# Side-chain preferences of an antibody Fv modelled against an acyl carrier protein

The serine of the conserved DSL motif distinguishes this site, being the residue on which acyl carrier proteins bear their phosphopantetheine arm. The target was an acyl carrier protein from Eubacteriales, and the binder was an antibody Fv. All structures and outcomes described here were computed, not measured in a laboratory.

Target sequence: MNEKMERLLTILQDVNDEIDFAHERHMVDDGLIDSLELMKIIVALEEAYDVRIDAGEVEPENFNSAEAILALVNSCRKQV

Starting design: VH: QVQLKQSDAELVKPGASVKISCKASGYTFTGYNMHWVKQKPEQGLDWIGYIFAGNGRTKYNEKFKDKVTLTADKSSSTASMHLNSLTSEDSAVYFCKRIELLFEYWGQGTTLTVSS VL: DILMTQSHKFMSTSVGDRVSITCKASQDIKKLLAWYQQKPGRSPKVLIYSASKRYTGVPDRFTGSGSGTDFTLTISNVQSEDLTDYFCQQADSVPLTFGVGTKLELK

The predicted pose of the binder on its target:
Amino acid sequence: MNEKMERLLTILQDVNDEIDFAHERHMVDDGLIDSLELMKIIVALEEAYDVRIDAGEVEPENFNSAEAILALVNSCRKQV
Amino acid sequence: QVQLKQSDAELVKPGASVKISCKASGYTFTGYNMHWVKQKPEQGLDWIGYIFAGNGRTKYNEKFKDKVTLTADKSSSTASMHLNSLTSEDSAVYFCKRIELLFEYWGQGTTLTVSS
Amino acid sequence: DILMTQSHKFMSTSVGDRVSITCKASQDIKKLLAWYQQKPGRSPKVLIYSASKRYTGVPDRFTGSGSGTDFTLTISNVQSEDLTDYFCQQADSVPLTFGVGTKLELK
């Protein structure tokens, strides 16, 4: 797809290779990601993108799909 | 308000089976994983596994795979843990806990005593 | 399985002191570590997640630090209600594993 999505999917697949991040739309709602996987994803994203993801941004809508995660990361990178 | 109410303490004999329940209220039961944890005095905590109430998907600590069966009843919003072939090593406090992203909610614990 | 070691089973302190409780993982767990507090007869309460992030409602006298294999929970200005048990837990790999705990006692 585009380079930004391809990079994100690589990062997510390194965290968990059993989840089809490219096609899942309801990962939190379906219980594929709970606090265990969520902590892993957040740590990986903060390291890879050099961002901080605050507890207030940890909502199902932000983690239900790779598109939502990419939007969250881009939002965090614009912070002053 | 999220609440997890566990069943009462149990005193059982070796070789028996027991079912410990965890009734959930204050959230959509089918939308979250229910985790189970064993605590023996002086030995700390053991993670047992979880069940997703929406579809019954489970994951078990291999240590407990042959001892424990996790179930969920959508109609009563109750998750249950069945322990079989009880021995004194199964005497412990058992907790259910639910994790809503970064919020943890714990049941009050159920004490199981296996005594001849 | 990842072994979580808390080297001190007991630690003595006084109200108002600063105390540090340590936890060591048998392999690199990055920052995937939580700290729990447990009072007698009660269920555990999470204090710190992701090694250093304070859970909602946890007093700021509790701070977590470390990454990799070496982690520390620091309690500044110890209060009498802090004199209880503390566990670390790794969240990097299933099965999730816990330290055996450190009991903080009055000196």
């Amino acid at each position: 797809m585009n380079e930004k999505m391809e990079r994100l999917l690589t990062i997510l697949q390194d965290v968990n290779d059993e989840i089809d991040f490219a096609h899942e739309r309801h990962m939190v709602d379906d219980g594929l990601i709970d606090s265990l996987e969520l902590m892993k994803i957040i740590v990986a994203l903060e390291e890879a993108y050099d961002v901080r993801i605050d507890a207030g941004e940890v909502e199902p809508e932000n983690f239900n799909s790779a598109e939502a995660i990419l939007a969250l990361v881009n939002s965090c990178r614009k912070q002053v | 308000q999220v609440q997890l109410k566990q069943s009462d303490a149990e005193l059982v004999k070796p070789g028996a089976s027991v079912k410990i329940s965890c009734k959930a209220s204050g959230y959509t039961f089918t939308g979250y994983n229910m985790h189970w944890v064993k605590q023996k005095p002086e030995q700390g905590l053991d993670w047992i596994g979880y069940i997703f109430a929406g579809n019954g998907r489970t994951k078990y600590n291999e240590k407990f795979k042959d001892k424990v069966t996790l179930t969920a009843d959508k109609s009563s919003s109750t998750a249950s843990m069945h322990l079989n072939s009880l021995t004194s090593e199964d005497s412990a406090v058992y907790f259910c806990k639910r994790i809503e992203l970064l919020f943890e909610y714990w049941g009050q614990g159920t004490t199981l005593t296996v005594s001849s | 399985d990842i072994l979580m070691t808390q080297s001190h089973k007991f630690m003595s302190t006084s109200v108002g002191d600063r105390v540090s409780i340590t936890c060591k993982a048998s392999q690199d767990i990055k920052k995937l570590l939580a700290w729990y507090q447990q009072k007698p007869g009660r269920s555990p309460k999470v204090l710190i997640y992701s090694a250093s992030k304070r859970y909602t409602g946890v007093p700021d006298r509790f701070t977590g630090s470390g990454s990799g294999t070496d982690f520390t929970l620091t309690i500044s200005n110890v209060q009498s209600e802090d004199l209880t048990d503390y566990f670390c837990q790794q969240a990097d790999s299933v099965p999730l594993t816990f330290g055996v705990g450190t009991k903080l006692e009055l000196k």

Numbering is sequential along each chain. Binder residues are marked VH or VL, and unmarked residues belong to the target. Each candidate was made from, and compared with, the best design so far, and its mutations were carried forward only where stated.

1. The first candidate combined VH H35R, VH R57N and VL K31R. VH H35 had no steady contact, VH R57 hydrogen-bonded to the G31 backbone, and VL K31 grazed V43. Predicted affinity decreased sharply, and no reliable binding pose emerged. Losing the backbone bond or crowding VH 35 with arginine may have been responsible.

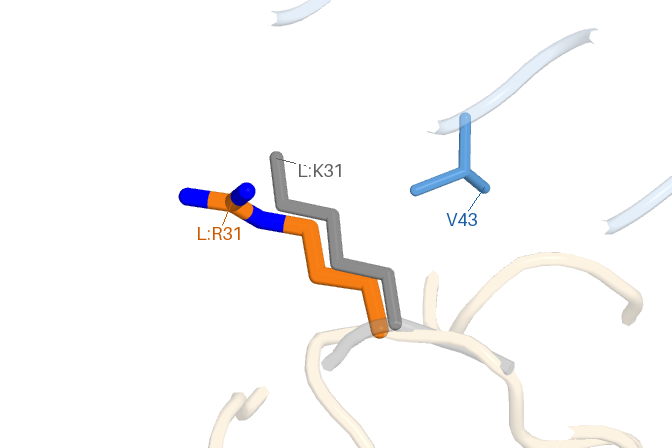
VL K31R beside V43 on the earlier pose, with the old side chain gray, the new one orange and target residues blue. In every panel, a dashed line is a polar contact in that particular model; the text goes by what most predictions agree on, which may be fewer bonds.

2. VH L101R replaced a leucine lying against L38, V58, E59 and P60, while VL A91Y replaced an alanine brushing L36, M39 and K40. The pair was predicted to be neutral. The arginine kept V58 and formed a salt bridge with E59, and the tyrosine met L36 and M39. These gains perhaps offset lost packing, including that of VL L32 against M39.

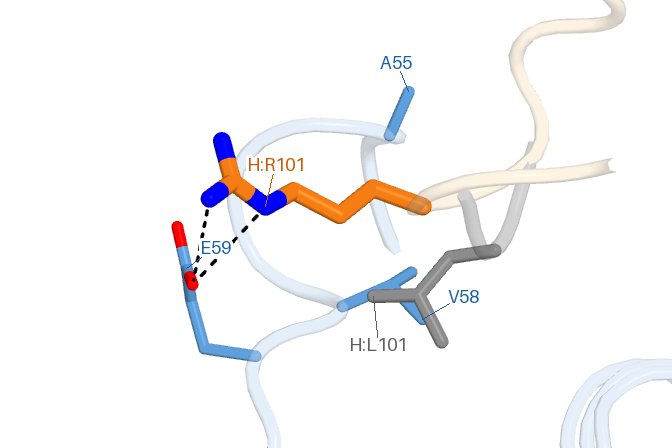
VH L101R near A55, V58 and E59, with the old binder laid onto the new pose.

3. VH L101E altered the same leucine, and VL L32Y altered one covering M39, K40 and V43. The modelled interaction got much weaker, leaving the binder's placement uncertain. Glutamate probably suited neither the nonpolar patch nor nearby E59, although the tyrosine's bulk could also have interfered.

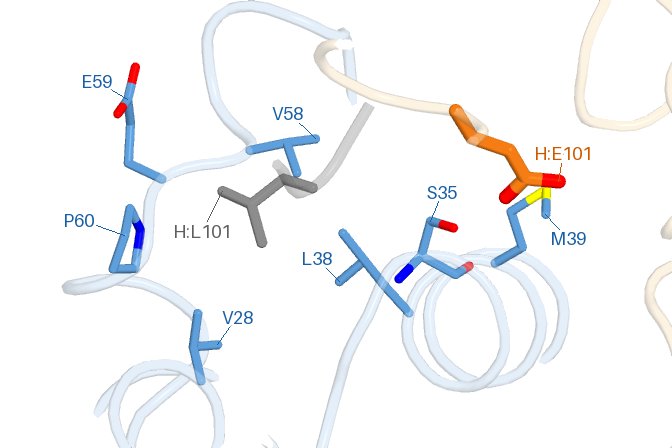
VH L101E on the earlier pose, near L38, V58, E59 and P60.

4. Those two leucines changed again in VH L101S and VL L32M, joined by VL L96M at a contact with L36. This candidate came out far behind in the prediction and could not be placed confidently. Small, polar serine plausibly left the patch around V58 uncovered, but its effect was not isolated.

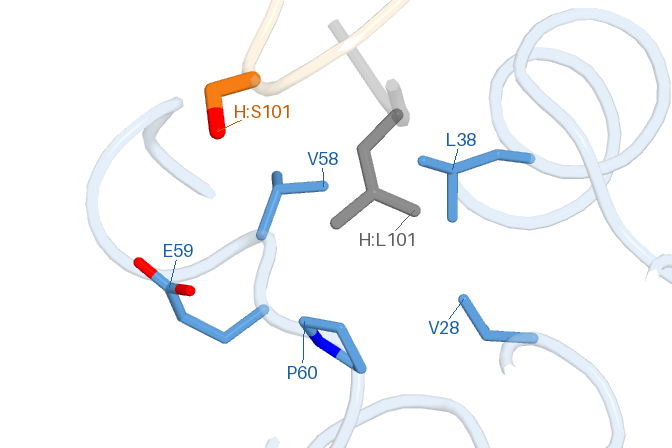
VH L101S on the earlier pose, near V28, L38, V58 and P60.

5. VH Y50L and VL V94Y replaced residues that only skimmed D34 and L36, respectively. Together they were predicted to boost binding, and both were kept. VL Y94 hydrogen-bonded to D34 and lay against D34 and L36, whereas VH L50 remained marginal. The tyrosine's reach probably outweighed the loss of the VH N33 bond to D34 and the VH L102 contact with V58.

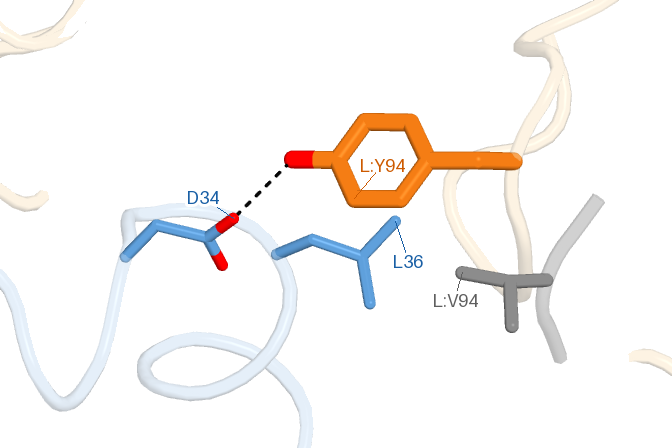
VL V94Y beside D34 and L36.

6. VH N55R, VH L102I and VL A91E came next. The asparagine had grazed D30, the leucine had rested on M39 and A55, and the alanine had brushed L36. The set was predicted to be strongly deleterious and yielded no trustworthy pose. A charge placed beside nonpolar L36 was one plausible cause.

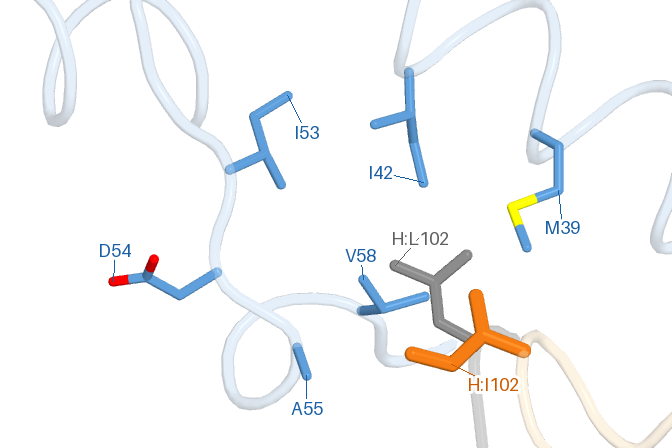
VH L102I near M39, A55 and V58.

7. VL L32E changed the leucine against M39 and K40, and VL K53W changed a lysine that formed a salt bridge with E46 and a hydrogen bond with the I53 backbone. Predicted affinity fell steeply, with no dependable pose. Either charging a nonpolar contact or removing the lysine's polar bonds could have explained the fall.

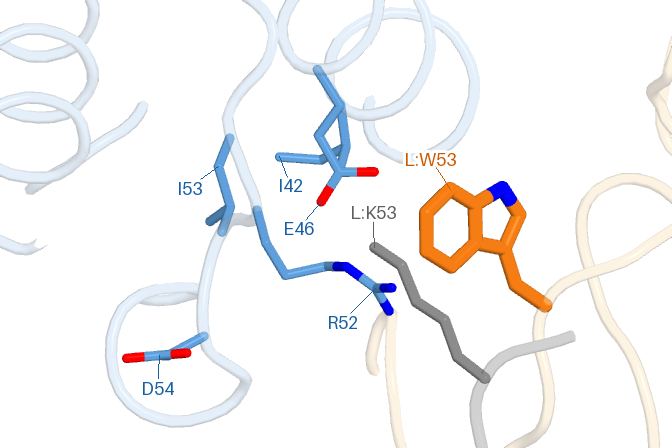
VL K53W near E46, R52 and I53.

8. VH N55R was paired with VL D92N, at positions that had skimmed D30 and made a backbone hydrogen bond to K40, respectively. The modelled interaction was essentially unchanged. VH R55 gained a salt bridge with D30, perhaps too exposed to add much. VL N92 preserved the K40 bond, as expected for a main-chain contact.

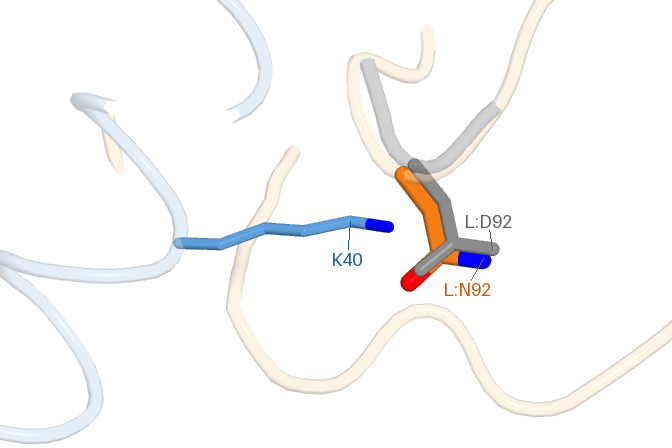
VL D92N beside K40.

9. This candidate carried VH L50I, VL L32V and VL Y49N. VH L50 had grazed D34, VL L32 had covered M39 and K40, and framework residue VL Y49 had touched M39 while hydrogen-bonding to the A55 backbone. The mutations were predicted to diminish binding. Although the valine also reached V43, the A55 bond disappeared, as did that between VH R57 and G31. Those losses offered the likeliest explanation.

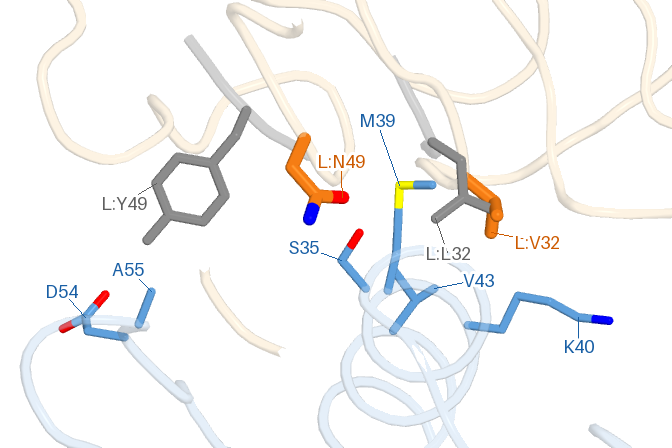
VL L32V and VL Y49N near M39, K40, V43 and A55.

10. VH N33A shortened a residue at the edge of D34 and S35, and VL Y94F removed the hydroxyl from the tyrosine engaging D34 and L36. The modelled interaction got weaker. The alanine made no steady contact, and the phenylalanine kept only L36. VH F52 shifted from D30 to D34, and the VH I99 backbone bonded to S35, apparently without compensating for the missing polar groups.

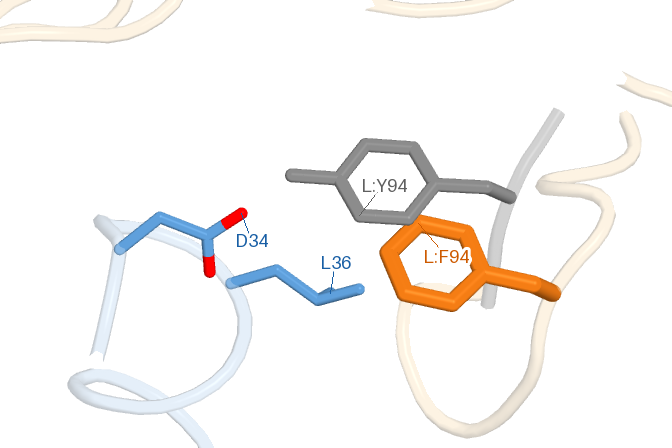
VL Y94F beside D34 and L36.

11. VH N33H, VH F103K and VL K53W altered, respectively, the light contact with D34 and S35, a ring against A55, and the link to E46 and I53. Predicted affinity held level. The histidine met G31 and D34, the tryptophan lay against R52, and VH H35 bonded to S35. These gains may have balanced a looser A55 contact and lost bonds to E46, I53 and G31. Tolerance of the tryptophan here cast suspicion on VL L32E in candidate 7.

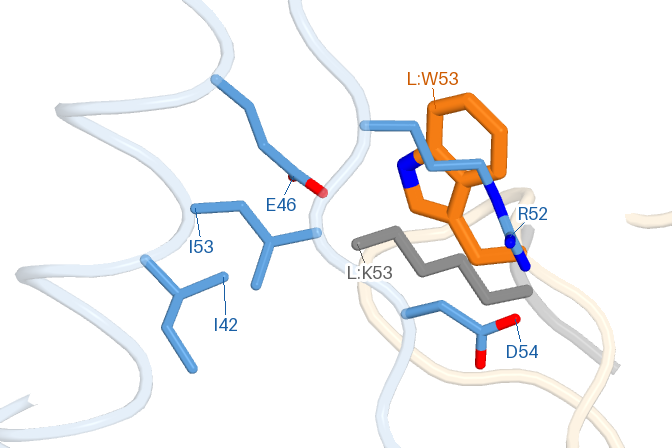
VL K53W with E46, R52, I53 and D54.

12. VL S93V and VL L96W enlarged two residues that lightly touched L36. The candidate came out behind in the prediction. Its pose was too uncertain to supply an explanation, though tryptophan may have been too large for the space.

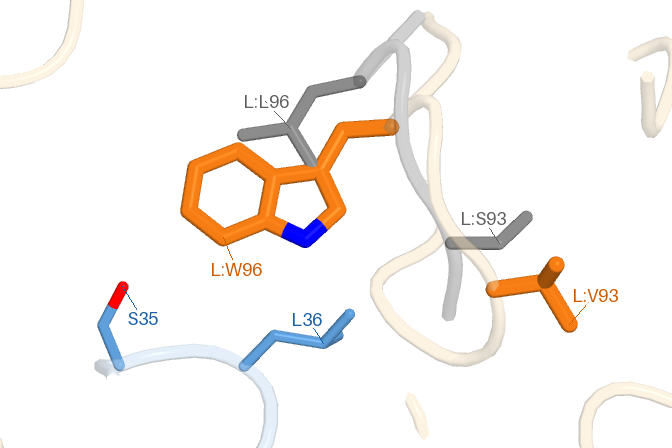
VL L96W and VL S93V near S35 and L36.

13. VH N33E, VH L102I and VL D92N were combined. The old residues had, in that order, skimmed D34 and S35, rested on M39 and A55, and bonded through the backbone to K40. Predicted affinity increased greatly, and all three were carried forward. VH E33 hydrogen-bonded to both the side chain and backbone of S35, VH I102 added V58, and the K40 bond persisted. The gains seemingly outweighed the glutamate's proximity to like-charged D34 and a lost contact between VH F52 and D30. With VH L102I and VH N55R each tolerated elsewhere, VL A91E became the main suspect in candidate 6.

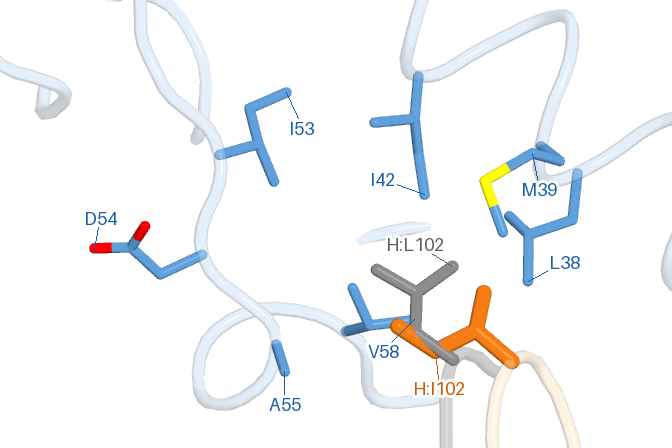
VH L102I among L38, M39, A55 and V58.

14. VH E33N and VL Y94V restored two starting residues, replacing the glutamate bonded to S35 and the tyrosine engaging D34 and L36. The reversions were predicted to diminish binding severely. Both replacements made only glancing contacts, and CDR-H3 packing shifted around P60 and F63. The hydrogen bonds to D34 and S35 therefore appeared important, although their shares could not be separated.

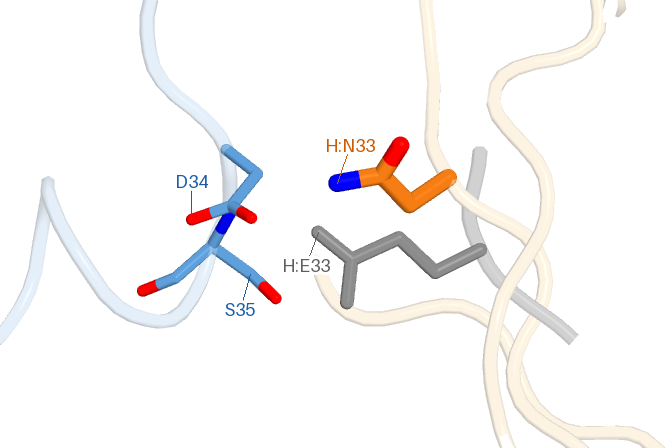
VH E33N beside D34 and S35.

15. VH F52L and VH F103V removed rings lying against D34 and A55, while VL N92T changed the residue bonded to K40. The combination was predicted to be neutral. Neither new VH residue held a steady contact, and threonine retained the backbone bond, suggesting that the two rings had contributed little in this setting.

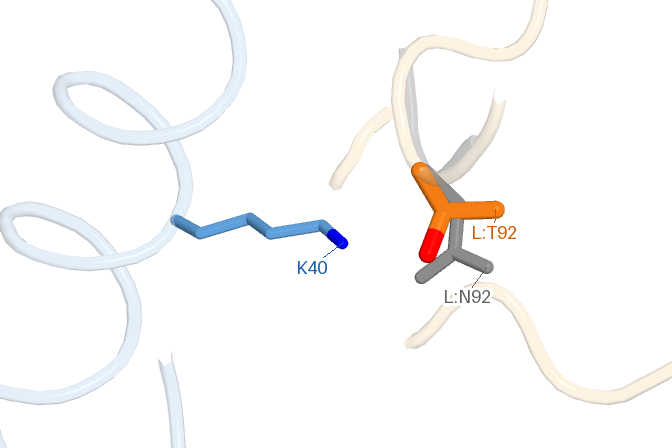
VL N92T beside K40.

16. VH F52L returned with VL Y49I and VL K53N, altering contacts with D34, with M39, and with E46 and I53, respectively. Predicted affinity decreased. VH L52 again lost contact, the isoleucine scarcely reached M39, and the asparagine hydrogen-bonded to E46 and R52 in place of the lysine's interactions. Since candidate 15 had tolerated VH F52L, the VL mutations were the likelier cause.

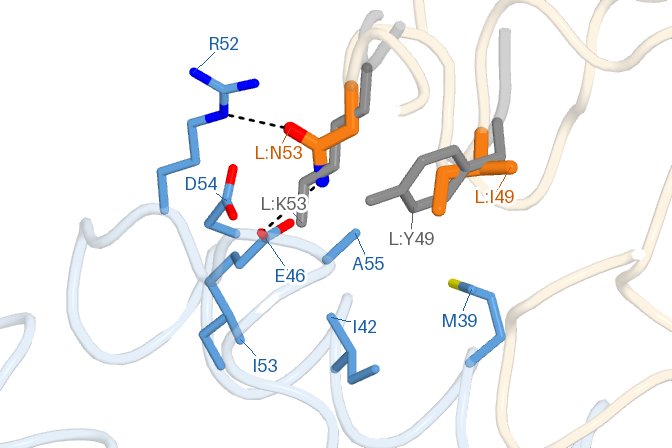
VL K53N and VL Y49I near M39, E46, R52 and I53.

17. VH F52Y, VL A91Y and VL Y94V changed the ring on D34, the alanine grazing L36, and the tyrosine engaging both. The modelled interaction became far weaker. VH Y52 bonded to the V28 backbone and touched G31, and VL Y91 met M39, but VL V94 lost D34 and VH F103 left A55. The resemblance to candidate 14 pointed to VL Y94V, without isolating it.

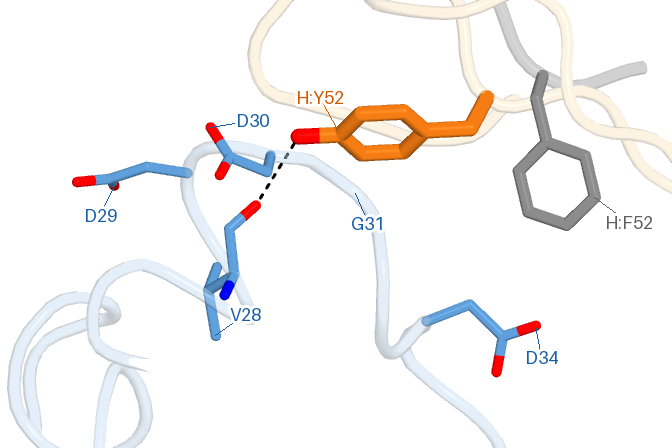
VH F52Y near V28, G31 and D34.

18. VH L50Y replaced a leucine with no steady contact, and VH F52W enlarged the ring against D34. This candidate came out ahead in the prediction, and both mutations were kept. VH Y50 lay against D34 and hydrogen-bonded to it, while VH W52 spread across D29, D30 and G31. VH E33 also gained packing against D34, and VH L101 reached V28. Broader coverage of this acidic stretch probably explained the improvement.

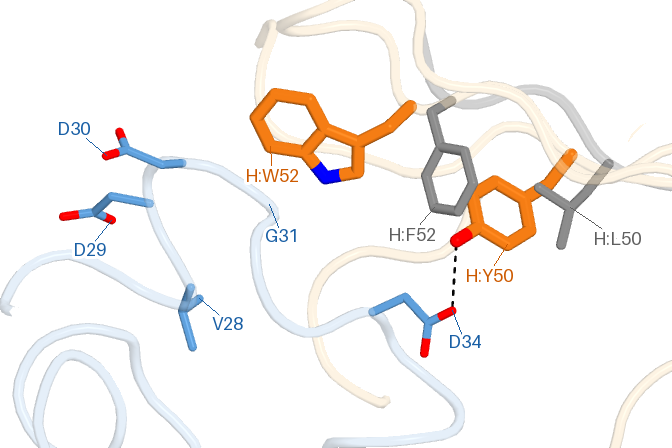
VH F52W and VH L50Y near D29, D30, G31 and D34.

Candidate 18 was the best design overall, with a confidently modelled interface and a predicted affinity far above that of the start. It differed from the start by VH N33E, VH F52W, VH L102I, VL D92N and VL V94Y, since VH 50 had returned to tyrosine.

Final design: VH: QVQLKQSDAELVKPGASVKISCKASGYTFTGYEMHWVKQKPEQGLDWIGYIWAGNGRTKYNEKFKDKVTLTADKSSSTASMHLNSLTSEDSAVYFCKRIELIFEYWGQGTTLTVSS VL: DILMTQSHKFMSTSVGDRVSITCKASQDIKKLLAWYQQKPGRSPKVLIYSASKRYTGVPDRFTGSGSGTDFTLTISNVQSEDLTDYFCQQANSYPLTFGVGTKLELK

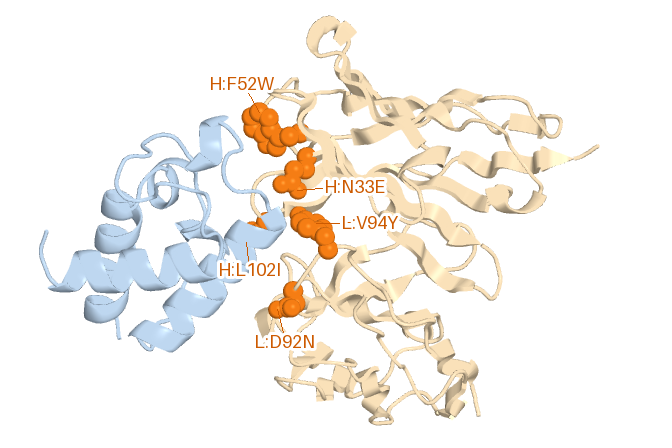
The final complex, with the target pale blue, the binder pale orange and side chains differing from the start as orange spheres.

The predictions favored hydrogen bonds focused on the DSL motif: glutamate at VH 33 for S35, and tyrosines at VH 50 and VL 94 for D34, the latter also covering L36. Beside these, VH W52 offered a broad ring to D29 through G31, and VH R57 bonded to the G31 backbone. The nonpolar surface formed by L38, M39, V43, A55 and V58 suited aliphatic residues at VH 101, VH 102 and VL 32, supported by VL Y49, while VL K53 paired with E46. VL 92, bonding through its backbone, tolerated several side chains.

Because mutations always came in groups, the liabilities remained inferences. The predictions argued against removing the tyrosines at VL 94 or VL 49, placing glutamate at VL 32 or VL 91, substituting glutamate or serine at VH 101, and crowding L36 with tryptophan at VL 96.